The target is a PIN domain-containing protein from Sphaerotilaceae.

Target sequence: MSRRSTSGAPERVVIDPALILRALLRSGGEALGLRRAWQQGVIRPLVSPDLASTLMCALAYPRLALPADQQQELLADFLPYAEVVKPLRGARIAKVAEHHRPLIELALQGGAKTLLCDDMVLLEWSANSRSKAARELCTVQAISSWFQVLPPSRRDMLL

The site is mostly helical. Its main stretch runs from target A68 to Y81, with A52, M56 and V84 alongside, and it mixes hydrophobic side chains with glutamines and a few charges. A 90-residue minibinder lays three β-strands across it.

Starting binder: SEEELLEKIRRELEKIKKVLKVKYGVQNLLKVHARDGRFTLITFIGSEEEIDEEEKEEIKEAIREEIKEKTGVSNINIFLLVSKELVKRL

Predicted starting complex, target first:
Amino acid sequence: MSRRSTSGAPERVVIDPALILRALLRSGGEALGLRRAWQQGVIRPLVSPDLASTLMCALAYPRLALPADQQQELLADFLPYAEVVKPLRGARIAKVAEHHRPLIELALQGGAKTLLCDDMVLLEWSANSRSKAARELCTVQAISSWFQVLPPSRRDMLL
Amino acid sequence: SEEELLEKIRRELEKIKKVLKVKYGVQNLLKVHARDGRFTLITFIGSEEEIDEEEKEEIKEAIREEIKEKTGVSNINIFLLVSKELVKRL
């Protein structure tokens, strides 16, 4: 690569909150690789204020037993790397689960190249829907598939 | 330089922290980060009561205007995160 920071723009991605949480909490494998991807500028996560609040609430969940200062540190390990997008609520999207609609709207309105999600409901919707939104939407990929399509040198750097 | 602006913003945040506590009666913690010519402010506010979205926007705009006035920086992303747990810890 000529210059790593300028050889290409970061990939603009929307990441399902569950994957963000996994990347923040786990110390190895694809979770660590995804975290490295936003830290090193391989990807540029897109976030909305609602997504940021969802992530904060998830980190505060009592079963995680995270001290408040650790919750704050984990948020600070993600949010500064993200680009803020404020999506407008758009037209109805056929047959999409309502909790997935905000991610789709963020991806469409933020110009994401990829929507990373391991939720089979969203993956199947993306693959099968004939709606205008699905035709216009970026590629929806599971995290493992995303790593598999990276250039081998980039994948080796992250994993 | 970005580093000089970051330190200037950090100094102003300490003043803003005191204003937020006095004016709104809330415990707070403010963190600022710089990356690729953008500044991100993560504002943690401890409150037992809900802060509605209109009030959140008012607080963010007040912070944005103060940073702009004192440092000249207007390209700043502000996340305002409200937590009851923070009240207990601050």

All structures and outcomes here are computed predictions, and none has been measured. Each mutant is made from, and compared with, the best design so far, called the template.

## Mutant 1: I42Y

Binder I42, on the second strand, rests against target A76, L79 and P80. With I42Y, the design underperforms in silico. No reliable pose emerges, perhaps because a tyrosine ring is too large for this spot against the helix.

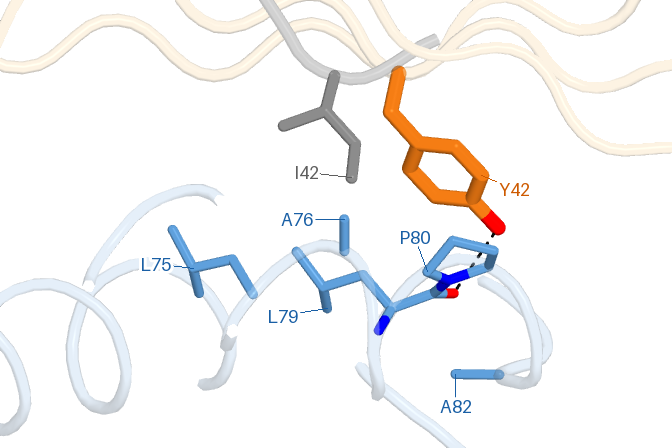
I42Y near target L75, A76, L79 and P80, with the old side chain gray, the new one orange and target residues blue. In every panel, a dashed line is a polar contact in that particular model; a bond that most other predictions lack is treated as absent in the text.

## Mutant 2: R89Y

R89Y changes a loop residue near the binder's C-terminus that touches target A68. The mutant underperforms in silico and cannot be placed with confidence. Arginine's flexibility, or its charge near target D69, may matter, but so small a contact explains little.

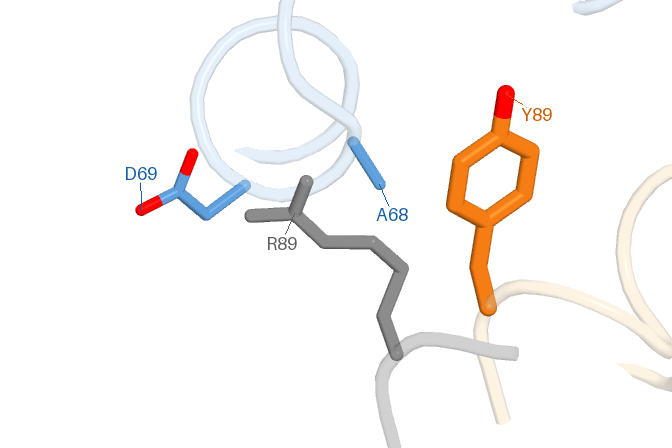
R89Y beside target A68 and D69.

## Mutant 3: F79V

On the binder's third strand, F79 covers a hydrophobic patch formed by target V47, A52, L79 and V84. Shrinking it with F79V gives a mutant that underperforms in silico. Its pose is uncertain, and valine is probably too short to span the patch.

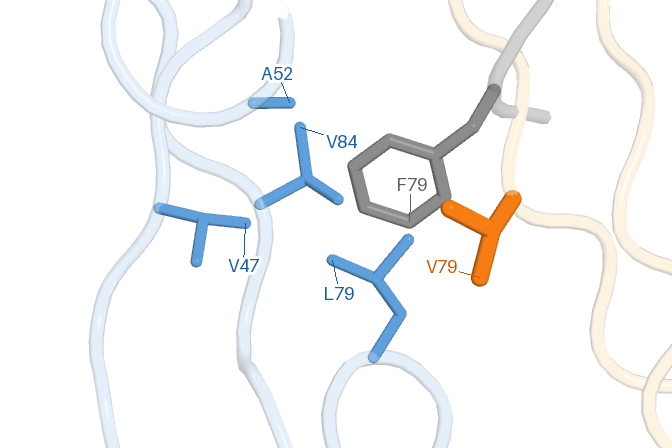
F79V with target V47, A52, L79 and V84.

## Mutant 4: R35P

R35P puts proline into the binder's first strand, where arginine lies against target Y81. In silico, the mutant is about level with the template, and the edit is not kept. Proline touches both P80 and Y81 of the target, suggesting that ring packing can stand in for arginine here.

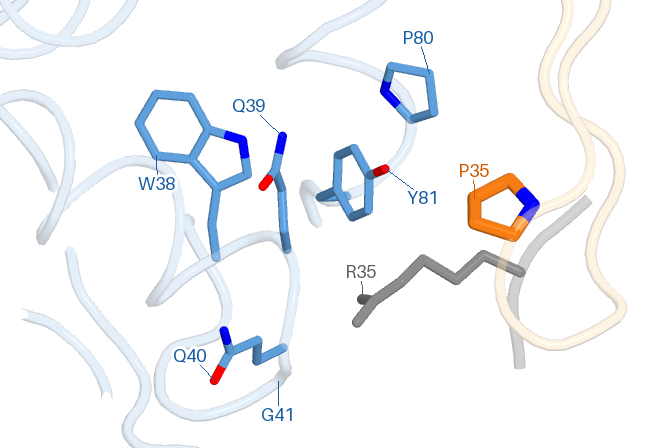
R35P near target P80 and Y81 and the stretch from W38 to G41.

## Mutant 5: H33E

Binder H33, also on the first strand, meets target P80. H33E underperforms the template in silico. There is no dependable pose to inspect, but a carboxylate is plausibly a poor replacement for a ring facing a nonpolar proline.

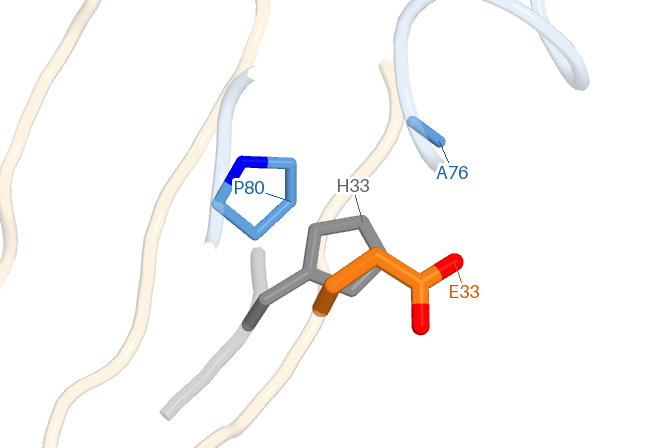
H33E opposite target A76 and P80.

## Mutant 6: F79W

F79W enlarges the binder ring that covers target V47, A52, L79 and V84. The result in silico is essentially a tie, so the template stays. Tryptophan keeps those contacts and adds a hydrogen bond to the backbone of target L79. The patch seems to accept a bigger ring without rewarding it.

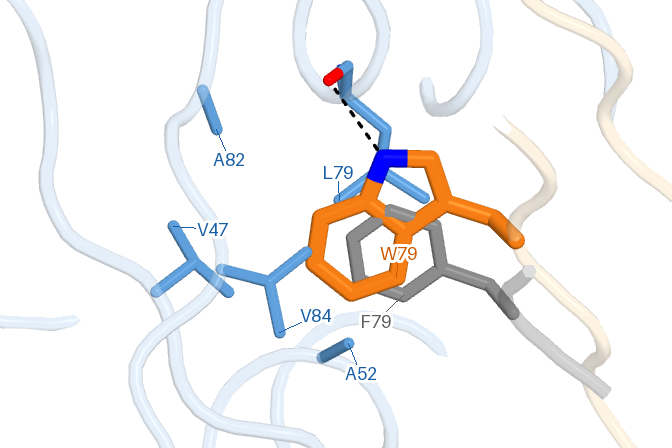
F79W among target V47, A52, L79, A82 and V84.

## Mutant 7: H33Y

H33Y replaces the binder histidine on target P80 with tyrosine. This mutant outperforms the template in silico by a wide margin and takes its place.

Tyrosine reaches target A76 as well as P80. A broad aromatic face suits such small nonpolar side chains, which probably explains both this gain and the result with glutamate. Neighbouring changes may contribute: binder R35 picks up target P80 as binder I42 lets go of it, binder D36 forms a salt bridge with target R44, and binder R38 hydrogen-bonds to the backbone of target A82.

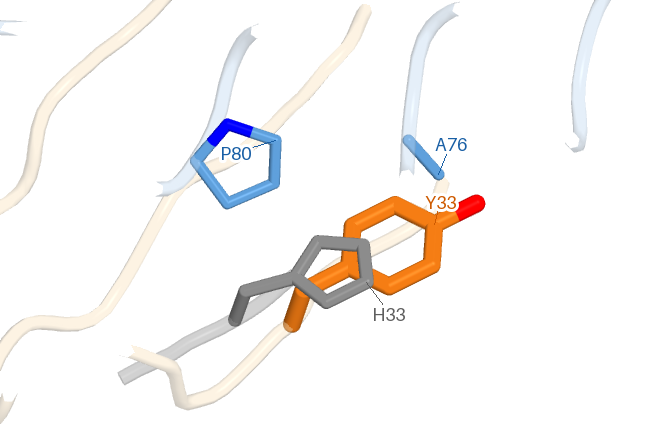
H33Y opposite target A76 and P80.

## Mutant 8: T40M

The template now carries H33Y. T40M lengthens a second-strand binder residue that sits against target P80. The mutant underperforms badly in silico, with no trustworthy pose. The strand probably lies too close to the target here to make room for methionine.

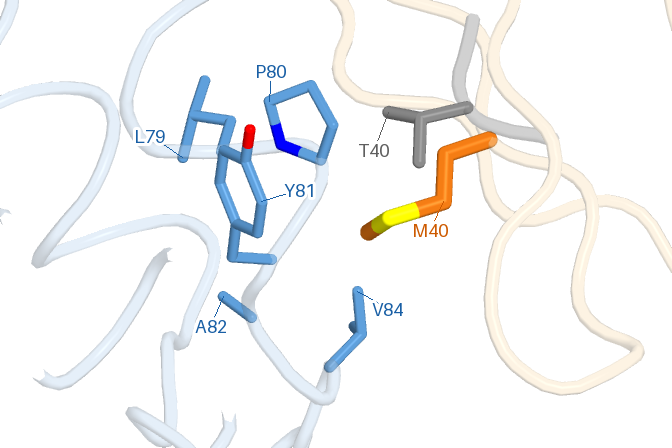
T40M near target L79, P80, Y81, A82 and V84.

## Mutant 9: F79Y

F79Y adds a hydroxyl to the binder ring on target V47, A52, L79 and V84. In silico it underperforms by a long way, and no convincing pose is found. Since tryptophan was tolerated on the earlier template, bulk alone is an unlikely cause. A hydroxyl at the ring's tip may be buried without a partner, whereas tryptophan's NH could reach the target backbone.

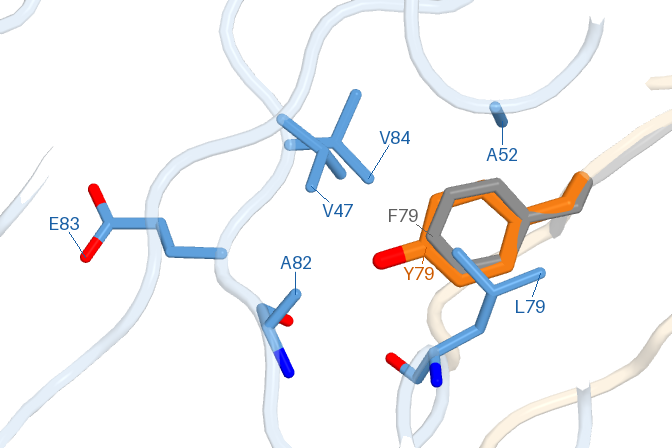
F79Y overlaid on the template's pose, with target V47, A52, L79, E83 and V84.

## Mutant 10: R35V

Binder R35 now lies across target P80 and Y81, and R35V makes it short and branched. The mutant underperforms in silico. Valine still touches both residues, but the salt bridge from binder D36 to target R44 disappears. Proline did no harm before that bridge existed, so the cost may come from disturbing the local arrangement in this template.

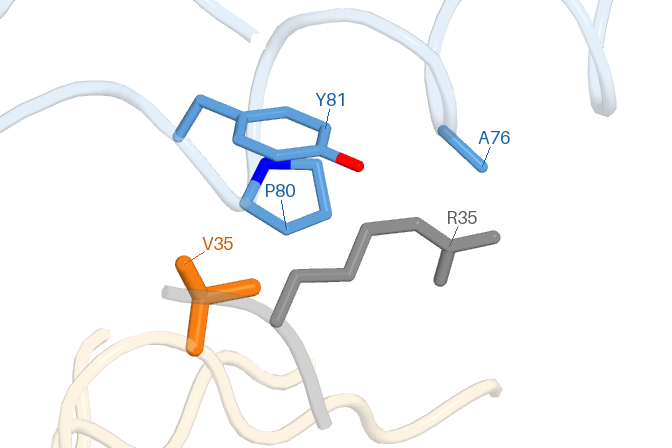
R35V near target A76, P80 and Y81.

## Mutant 11: K31F

Binder K31, on the first strand, paired with target E73 in the starting design but only grazes target Q72 in the template. With K31F, the design underperforms severely in silico and has no well-defined pose. That faint contact does not account for the drop, though phenylalanine may be ill suited to such polar, acidic surroundings.

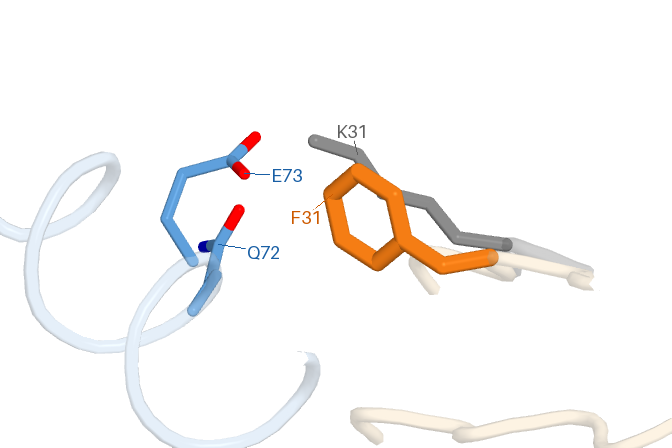
K31F overlaid on the template's pose, beside target Q72 and E73.

## Mutant 12: V82L

V82L slightly enlarges a third-strand binder residue that just brushes target M56. The mutant outperforms the template in silico and is carried forward.

The leucine makes no persistent contact with the target, but the pose shifts. Binder L29 now meets target A68 and D69, and binder T40 meets target L79. Binder E53 moves away from the like charge of target D50, while the salt bridge to target R44 and the hydrogen bond to target A82 are lost. The benefit is presumably indirect, through the way the sheet sits on the helix.

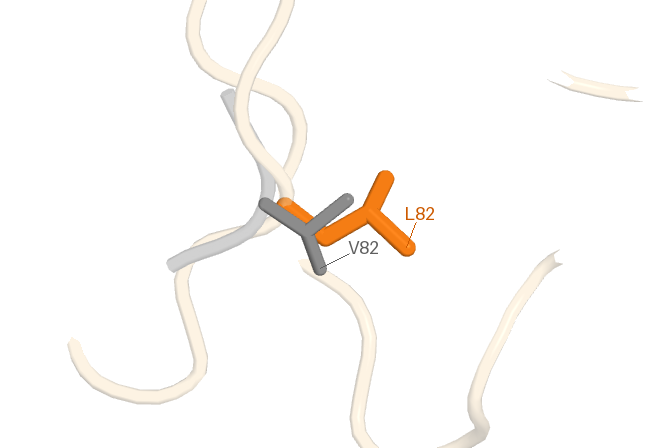
V82L, with the earlier binder overlaid on the mutant's pose and no target residue near enough to draw.

## Mutant 13: L81N

In the H33Y+V82L template, binder L81 on the third strand leans on target M56. L81N outperforms it in silico and becomes the new template. Asparagine touches the same methionine, so the contacts offer no explanation. A smaller, polar side chain may simply suit a partly exposed edge.

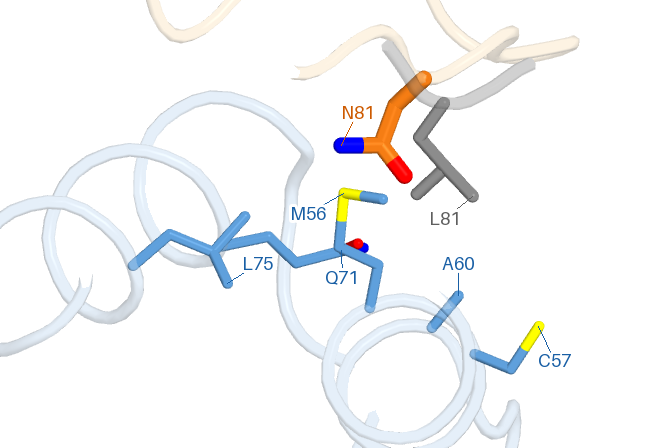
L81N among target M56, C57, A60, Q71 and L75.

## Mutant 14: L80Q

L80Q makes the neighbouring binder position polar, where leucine has only a glancing contact with target M56. This design underperforms in silico. Glutamine's contact is just as marginal, so the cause may lie within the binder. Strand side chains alternate sides, and this leucine probably points toward the binder's own core.

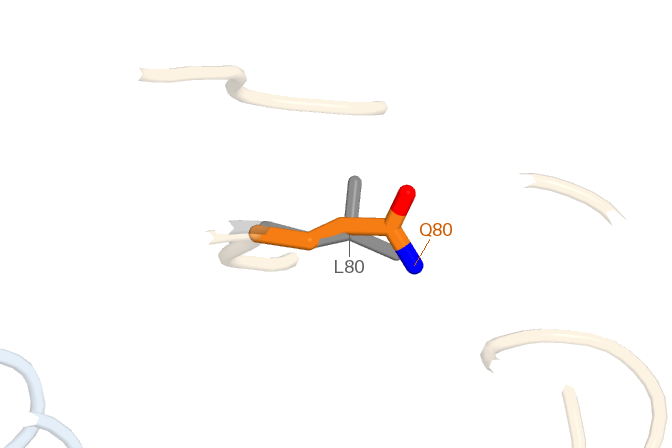
L80Q, with no target residue near enough to draw.

## Mutant 15: I42S

Binder I42 now nestles against target Q72, L75, A76 and L79, with a backbone hydrogen bond to Q72. I42S underperforms heavily in silico. The pose becomes unreliable, probably because serine removes most of the nonpolar surface at the centre of the interface.

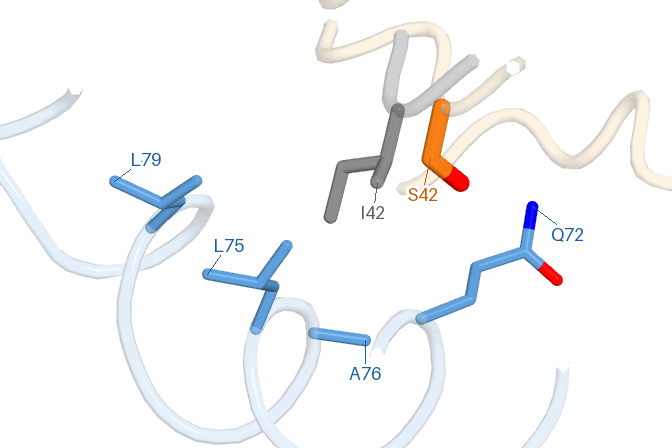
I42S overlaid on the template's pose, with target Q72, L75, A76 and L79.

## Mutant 16: I42T

I42T keeps the β-branching of the binder isoleucine on target Q72, L75, A76 and L79, but is shorter and carries a hydroxyl. In silico, it too falls far short, underperforming the template and yielding no secure pose. Branching is apparently not enough. Taken with tyrosine and serine, this suggests a need for a medium-sized, fully nonpolar side chain.

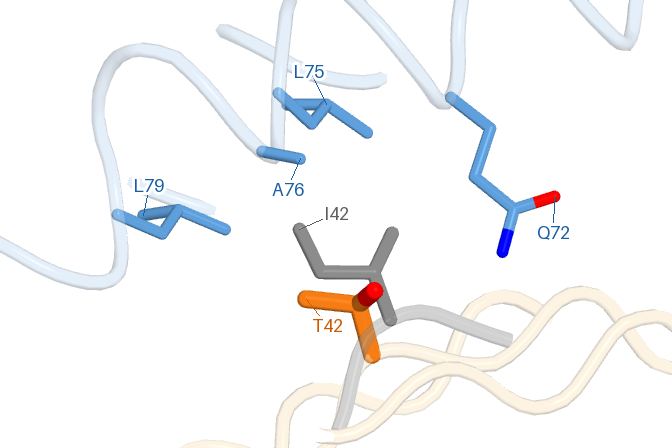
I42T with target Q72, L75, A76 and L79.

## What this target wants

The best design is H33Y+L81N+V82L. It far outperforms the starting binder in silico, and its interface is predicted with confidence.

Final binder: SEEELLEKIRRELEKIKKVLKVKYGVQNLLKVYARDGRFTLITFIGSEEEIDEEEKEEIKEAIREEIKEKTGVSNINIFLNLSKELVKRL

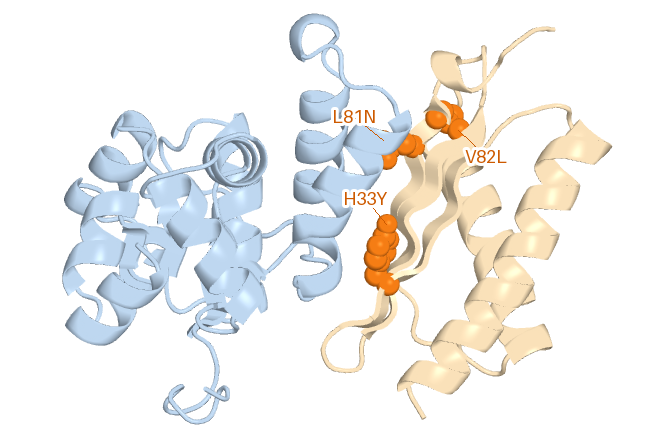
The final complex, with the target pale blue, the binder pale orange and the side chains changed by H33Y+L81N+V82L as orange spheres.

The predictions favor a sheet fitted closely along the target helix from A68 to Y81. At its centre, binder I42 supplies aliphatic packing on target L75, A76 and L79. Binder position 33 does best with tyrosine over target A76 and P80, and position 40 with the compact threonine against target L79 and P80. Binder position 79 needs a large ring on target A52 and L79, where phenylalanine and tryptophan fare alike. Binder L29 and F44 cover the helix around target A68 and Q72, though neither was varied.

Around the rim, the predictions favor keeping binder K31, R35 and R89, with proline tolerated at 35 in the starting design. On the third strand they prefer asparagine at binder position 81 and leucine at 80 and 82, the leucines probably acting through the binder's shape. Individual salt bridges seem dispensable, since the final design does without those to target E73 and R44.

In the binder, the predictions argue against hydroxyl-bearing side chains at 42, tyrosine or a small residue at 79, a long side chain at 40, an acid at 33, valine at 35, a polar residue at 80, and aromatics at 31 or 89.